The target is a YceI family protein from Amycolatopsis: MIEIPPPGEYRLDPARCRIGVSGTHLFGVSTVDGTFPVAGGRIVVADPVTASVVTAEVDATGLTTGERLRDTELQSRRFLHGREHPLITFTDGHPVPDGPRWLLDGVVTVRGTAGRVRCAIDAVTLSADGFTARAATVVDRFAFGLTYGKRLGGREFTLTLDVTAVRR

The starting nanobody, numbered sequentially along its chain, is: QVQLVESGGGLVQAGGSLRLSCGASGTNVRIGGAGWYRQASGKQRELVASIDSDGNTGYADSVKGRFTISRDNAKNTVYLQMNSLKPEDTAVYYCKANVYSRGFLLPYWGQGTQVTVSS

Folding the sequences together gives this model.
Amino acid sequence: MIEIPPPGEYRLDPARCRIGVSGTHLFGVSTVDGTFPVAGGRIVVADPVTASVVTAEVDATGLTTGERLRDTELQSRRFLHGREHPLITFTDGHPVPDGPRWLLDGVVTVRGTAGRVRCAIDAVTLSADGFTARAATVVDRFAFGLTYGKRLGGREFTLTLDVTAVRR
Amino acid sequence: QVQLVESGGGLVQAGGSLRLSCGASGTNVRIGGAGWYRQASGKQRELVASIDSDGNTGYADSVKGRFTISRDNAKNTVYLQMNSLKPEDTAVYYCKANVYSRGFLLPYWGQGTQVTVSS
């Protein structure tokens, strides 16, 4: 169910946002679930809603899968290289109608490489102080030059976005 | 509009076999990575078999040696061959696949197909 928020400016609340990452072959295991912390973000809801703008920042250094050695390797130069590239950014975000559903198109920059991305918006629920949203997409890590370890894990991983936006 | 459609479920005796199919519909679509999940009554959905776009496969320990996942890219179809079925395999089986459409990759779920294994 997608409710349209009133026009206005909203900020992501990092403490109530979660970006899940899941892969069936990510890093050579059957299933690996991890999370990225959200560092911040801004949603300007417009009228018409298709003129809305979304930006977000994700803390690449905070990725955790619950296994310390794997998390250290994920921060290495061959993967996220979080020391040099601590933020994953989403820019030029805008909603796109797609028949009965809504999409969110934009540009993600990972490890200094920009790529176009499309997310399916699964839910938007209004609240007293803003709204919550759920969205999903799949990322082909090779599009960002993250090609190391292909034999050990999958190329595609699913992102699940659970965000809370608070009206300013 | 992309849809995943499962088929091939049904009732089978223990020790028997079934072949599940999951087809992606739509114009100019291509399946990326895919997997079969199952959900028994009262339990959480679990991944039982996976296949990536290069054909690499993975299996849950409970089905290794009995189930085989495969793909036919020309038909945009993913298969699960289930042999030596046990009553414990009784569940709704779901296809999940990442589908390329119009230059973007998105995840899709099928509606599920029931597999019932009688003793």

Every structure and binding outcome described here is computed, not measured.

## Round 1

The nanobody receives Gly33Pro + Tyr100Arg + Pro107Glu. The Gly33 backbone in CDR1 and Tyr100 in CDR3 hydrogen-bond to target Glu156, while Pro107, also in CDR3, rests on target Thr137 and Val138. The combination is predicted to weaken binding greatly, and no reliable pose emerges. Proline's missing amide hydrogen or a charge beside target Val138 could be responsible.

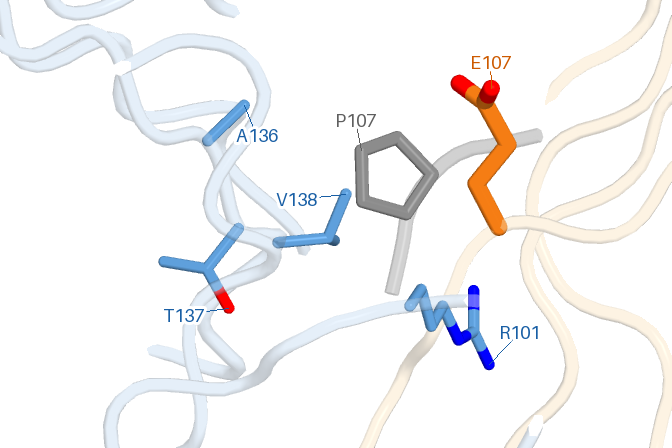
Pro107Glu near target Thr137 and Val138, with the old side chain gray, the new one orange and target residues blue. The close-ups each come from a single predicted structure, whose polar contacts are dashed; the text follows the consensus of the predictions, so the two can differ.

## Round 2

Leu105Glu + Pro107Tyr replaces two CDR3 residues that lie against target Val138, with Leu105 also touching target Glu156. Predicted binding weakens sharply. The binder cannot be placed confidently, though repulsion between the two glutamates is a plausible cause.

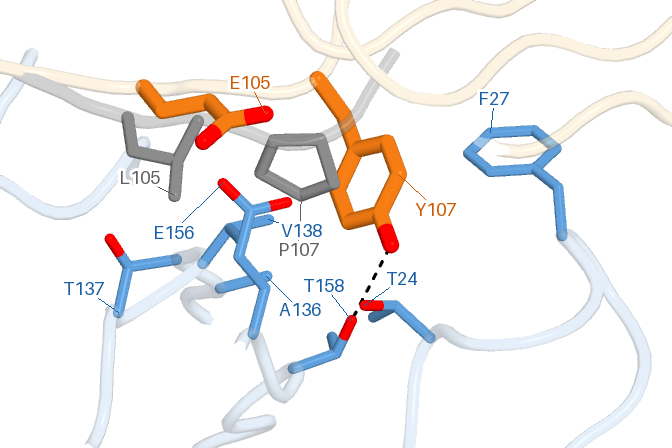
Leu105Glu + Pro107Tyr near target Thr137, Val138 and Glu156.

## Round 3

Leu106Arg changes the CDR3 residue nestled against target Arg118, Cys119 and Thr137. This alone is predicted to weaken binding severely, leaving no dependable pose. The site probably suits leucine's nonpolar shape better than a positive charge near target Arg118.

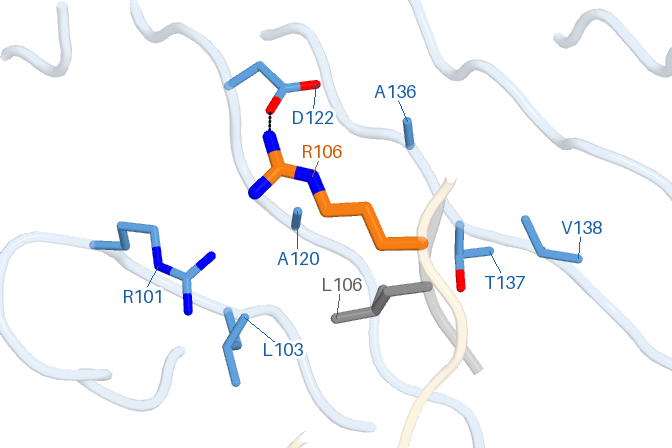
Leu106Arg near target Arg101, Leu103 and Thr137.

## Round 4

Asn98Trp + Tyr100His replaces two CDR3 hydrogen-bond partners of target Glu156; Asn98 also contacts target Val138. Modelled binding becomes far weaker, and the pose is uncertain. Tryptophan may be too bulky here, but its effect is not isolated.

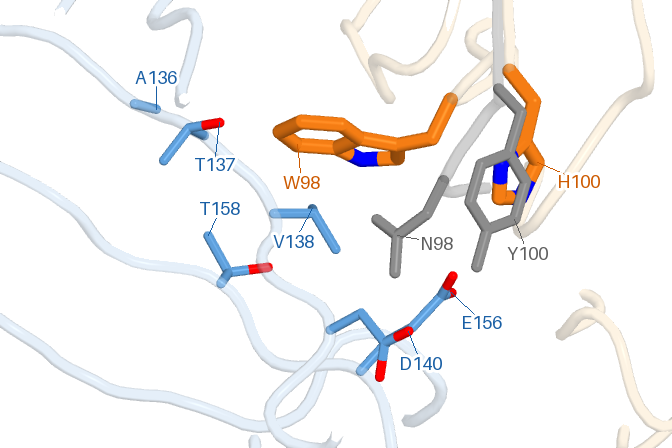
Asn98Trp + Tyr100His near target Val138, Asp140 and Glu156.

## Round 5

Tyr100Arg, on its own, replaces the tyrosine bonded to target Glu156. It is predicted to strengthen binding and gives the best design so far. Arg100 only grazes target Asp140, so direct contacts explain little, although attraction to this acidic patch may help.

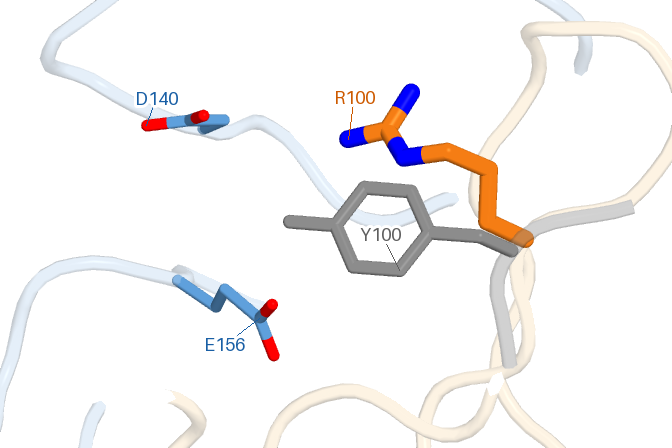
Tyr100Arg beside target Asp140 and Glu156.

## Round 6

Gly58Asn + Tyr59Leu + Leu106Trp alters two CDR2 residues that brush target Gly28 and Val29, along with the leucine on target Arg118 and Cys119. Binding is expected to weaken greatly. With no trustworthy pose, crowding by tryptophan is only one possible explanation.

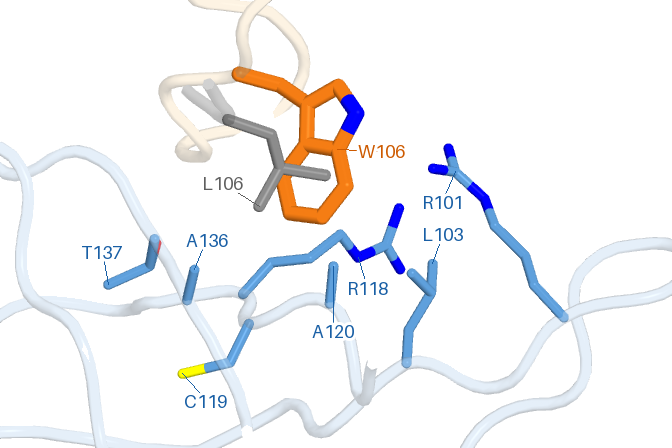
Leu106Trp near target Arg118, Cys119 and Thr137.

## Round 7

Leu105Ile reshapes a residue that touches target Val138 and Glu156 and shares a backbone hydrogen bond with that valine. Predicted binding is essentially unchanged, so leucine stays. Ile105 keeps both interactions with the valine but leaves the glutamate. Arg100 gains a salt bridge to target Asp140, perhaps offsetting lost packing of Leu47 on target Val29 and Leu106 on target Thr137.

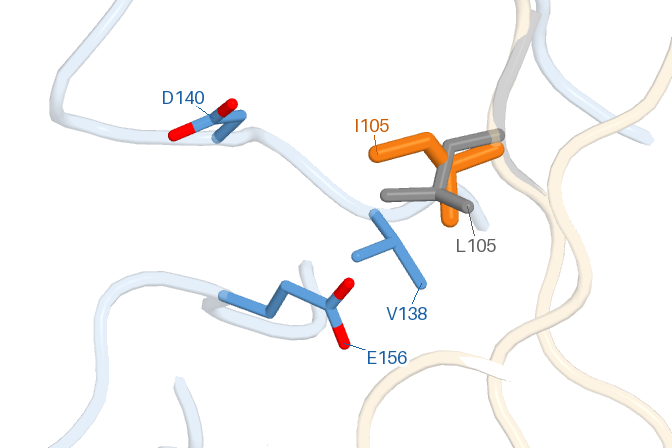
Leu105Ile beside target Val138, Asp140 and Glu156.

## Round 8

Gly33Asp + Val99Ile + Pro107Thr changes the glycine bonded to target Glu156, a CDR3 valine without steady contact, and the proline lying on target Ala136, Thr137, Val138 and Thr158. The set is predicted to strengthen binding, and all three are carried forward.

Asp33 keeps the backbone bond, hydrogen-bonds to target Thr24, and packs against that threonine and target Glu156 despite the like charge. Ile99 makes no steady contact, Thr107 touches only lightly, and Arg100 forms a salt bridge with target Asp140. The new polar bonds may outweigh the lost proline packing, but no single substitution can be credited.

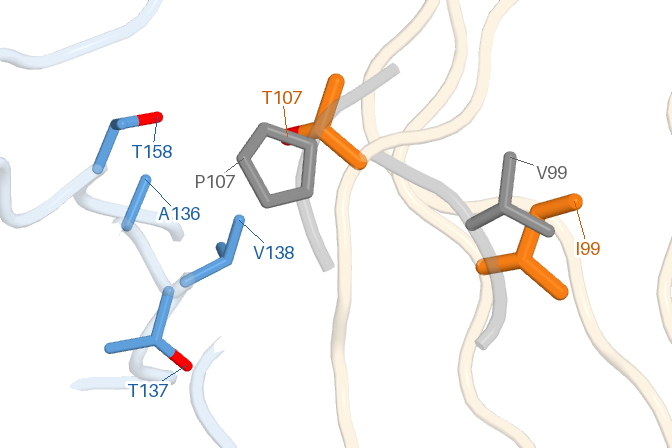
Val99Ile + Pro107Thr with target Ala136, Thr137, Val138 and Thr158.

## Round 9

Asp33Ala + Leu106Val shortens the residue bonded to target Thr24 and the one on target Arg118 and Cys119. The pair is predicted to weaken binding substantially. Ala33 keeps only its backbone bond, and Val106 merely skims target Val138. Leu105 loses its backbone bond to that valine, suggesting that CDR3 sits less well, even though Phe104 gains contact with target Asp105.

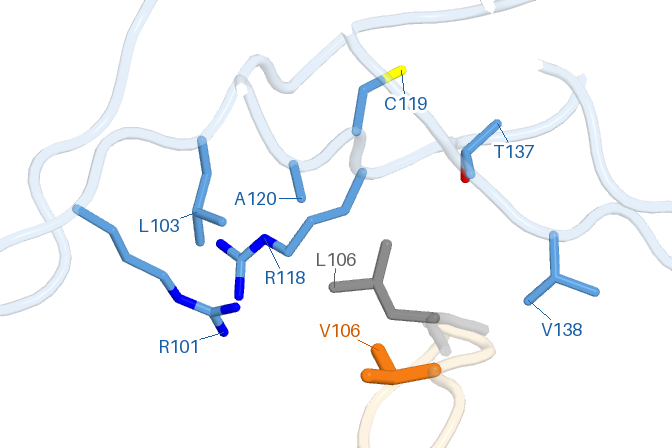
Leu106Val near target Arg118, Cys119 and Val138.

## Round 10

Asp33Met exchanges just the aspartate that contacts target Thr24 and Glu156. Computed binding weakens. Methionine retains the backbone bond and packs against target Thr24 and Leu26, but makes no hydrogen bond to the threonine. That bond seems to be worth more than relief from charge repulsion.

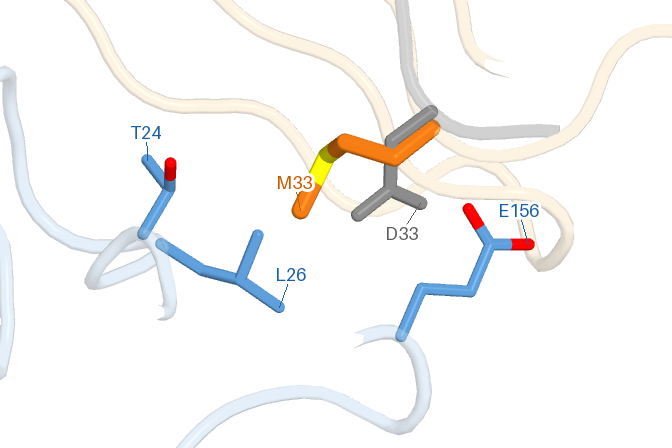
Asp33Met beside target Thr24, Leu26 and Glu156.

## Round 11

Gly58Ser + Arg100Asn + Leu105Val alters a glycine brushing target Leu26 and Phe27, the arginine paired with target Asp140, and the leucine on target Val138 and Glu156. Much weaker binding is predicted. Ser58 hydrogen-bonds to the backbone of target Gly28, but Asn100 has no steady partner and Val105 holds only target Val138. The losses along CDR3 probably outweigh the new bond.

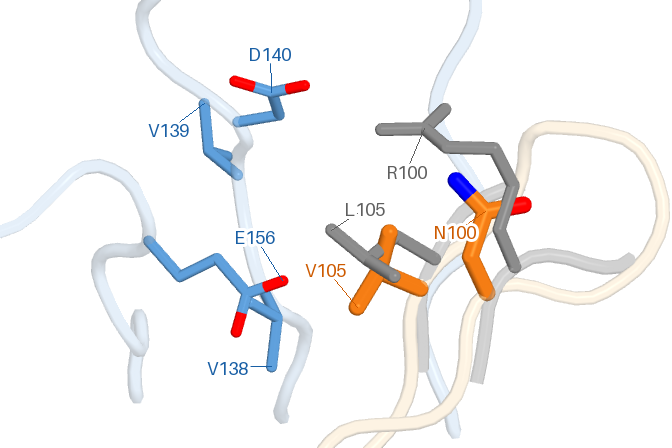
Arg100Asn + Leu105Val near target Val138, Asp140 and Glu156.

## Round 12

Asn98Trp + Phe104Gln replaces the asparagine on target Val138 and Glu156 and the CDR3 ring spanning target Arg116, Val117 and Arg118. This is predicted to weaken binding greatly. The binder adopts a different pose, with Trp98 against target Asp98, Arg101, Leu103 and Ala120, and Gln104 hydrogen-bonded to target Thr160. These contacts appear to be poor replacements for the original ones.

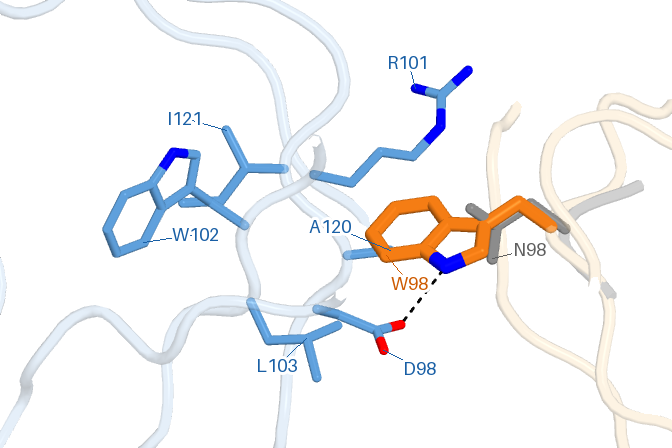
Asn98Trp near target Asp98, Arg101 and Leu103, with the old binder laid onto the new pose.

## Round 13

Asp33Glu + Gly58Arg lengthens the acid bonded to target Thr24 and replaces the glycine near target Leu26 and Phe27. Predicted binding weakens sharply. Glu33 keeps both hydrogen bonds, still close to target Glu156, and Arg58 lies against target Leu26 and Val29. The contacts do not explain so large a loss.

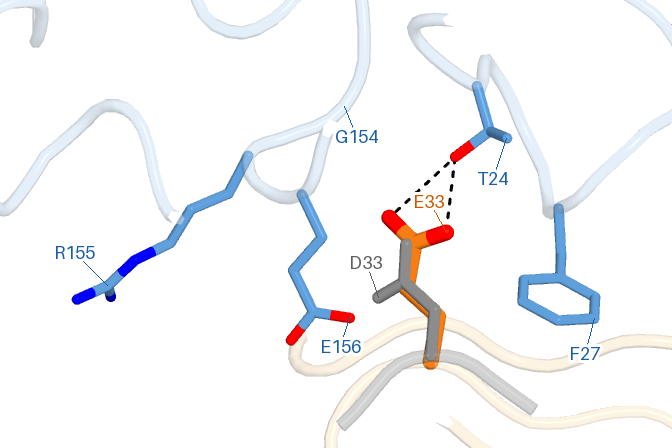
Asp33Glu beside target Thr24, Phe27 and Glu156.

## Round 14

Asp33Tyr + Tyr59Ile + Phe104Val changes the partner of target Thr24, a tyrosine grazing target Phe27, and the ring across target Arg116 to Arg118. Together they are predicted to weaken binding severely. Tyr33 lacks the hydrogen bond to the threonine, Val104 reaches only target Arg118, and both the Arg100 salt bridge and the Leu106 packing disappear. New salt bridges from Asp54 to target Arg155 and Arg102 to target Asp98 apparently cannot compensate.

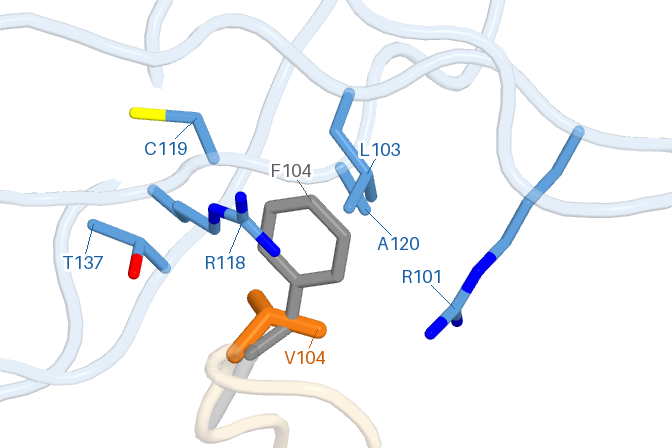
Phe104Val near target Arg118 and Cys119, with the old binder laid onto the new pose.

## Round 15

Tyr59Leu + Tyr108Gln replaces one tyrosine lightly touching target Phe27 and another, in CDR3, hydrogen-bonded to target Arg101. Modelled binding is far weaker, with no reliable pose. Losing that bond could matter, as could losing either ring's support of the nanobody's loops.

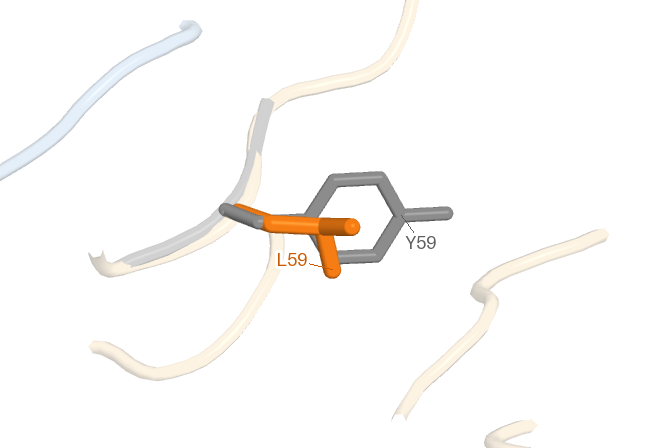
Tyr59Leu, with the variant laid onto the earlier design's pose and no target residue near enough to draw.

## Round 16

Arg100Tyr + Leu105Ile exchanges the arginine paired with target Asp140 and the leucine on target Val138 and Glu156. The pair is predicted to strengthen binding and yields the best design so far.

Tyr100 hydrogen-bonds to and packs against target Glu156, while Ile105 keeps its hold on target Val138 and touches target Asp140. The two positions have effectively traded acidic partners. Since arginine earlier outperformed tyrosine and isoleucine alone was neutral, the benefit probably depends on their pairing or on the substitutions from round 8.

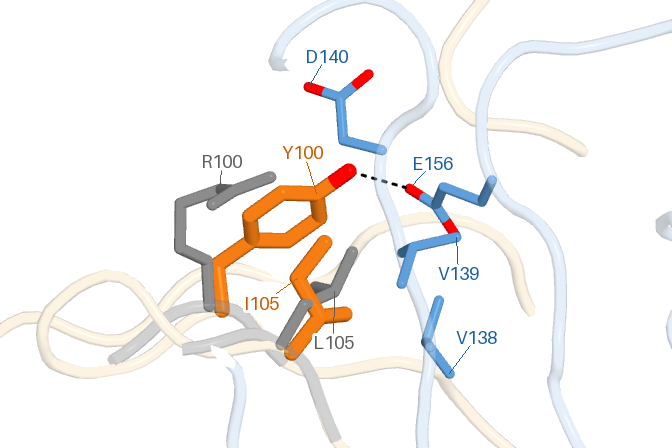
Arg100Tyr + Leu105Ile beside target Val138, Asp140 and Glu156.

## Round 17

Asn98Phe replaces the amide that touches target Val138 and hydrogen-bonds to target Glu156. Binding is expected to weaken greatly. The ring contacts both residues and target Phe27, but its side chain cannot form that bond. Asp33 also loses its backbone bond and packing with target Glu156, and Leu47 leaves target His25, suggesting that bulk here displaces neighbours.

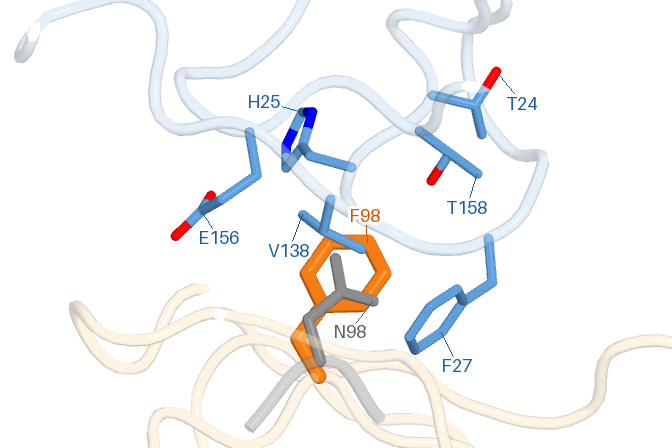
Asn98Phe near target Phe27, Val138 and Glu156.

## Round 18

Phe104Tyr adds a hydroxyl to the ring on target Arg116, Val117 and Arg118. Predicted binding stays about level, and phenylalanine is retained. Tyr104 preserves the packing and adds a hydrogen bond to target Arg116, which may only repay the cost of displacing water.

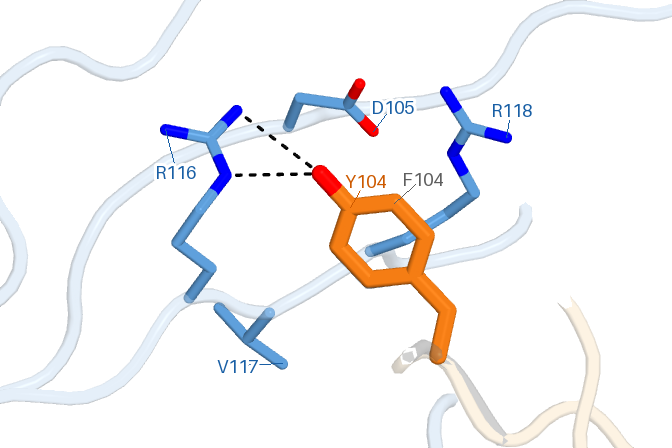
Phe104Tyr beside target Arg116, Val117 and Arg118.

## What the target wants

The best design overall comes from round 16 and is predicted to bind far more strongly than the start. It carries Gly33Asp + Val99Ile + Leu105Ile + Pro107Thr: QVQLVESGGGLVQAGGSLRLSCGASGTNVRIGDAGWYRQASGKQRELVASIDSDGNTGYADSVKGRFTISRDNAKNTVYLQMNSLKPEDTAVYYCKANIYSRGFILTYWGQGTQVTVSS

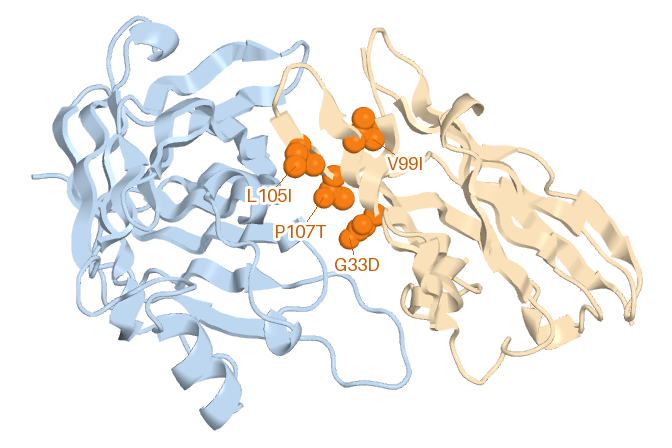
The final complex, with the target pale blue, the binder pale orange and side chains that differ from the start as orange spheres.

The predictions favor a CDR3 that lays nonpolar side chains along the target's strands: an aromatic ring at 104 across target Arg116 to Arg118, isoleucine or leucine at 105 with its backbone bonded to target Val138, and leucine at 106 on target Arg118 and Cys119.

Around target Glu156 they favor hydrogen bonds from Asn98, from Tyr100 when paired with Ile105, and from the backbone of Asp33, a short acid that also bonds to target Thr24. Tyr108 bonds to target Arg101, while Leu47, Ser50 and Ala60 hold the target loop bearing His25 and Phe27.

The predictions disfavor bulky rings at binder position 98, arginine at 106 and methionine at 33. Designs that resize Leu106 or remove the ring at 104 also fare poorly, though always alongside other substitutions.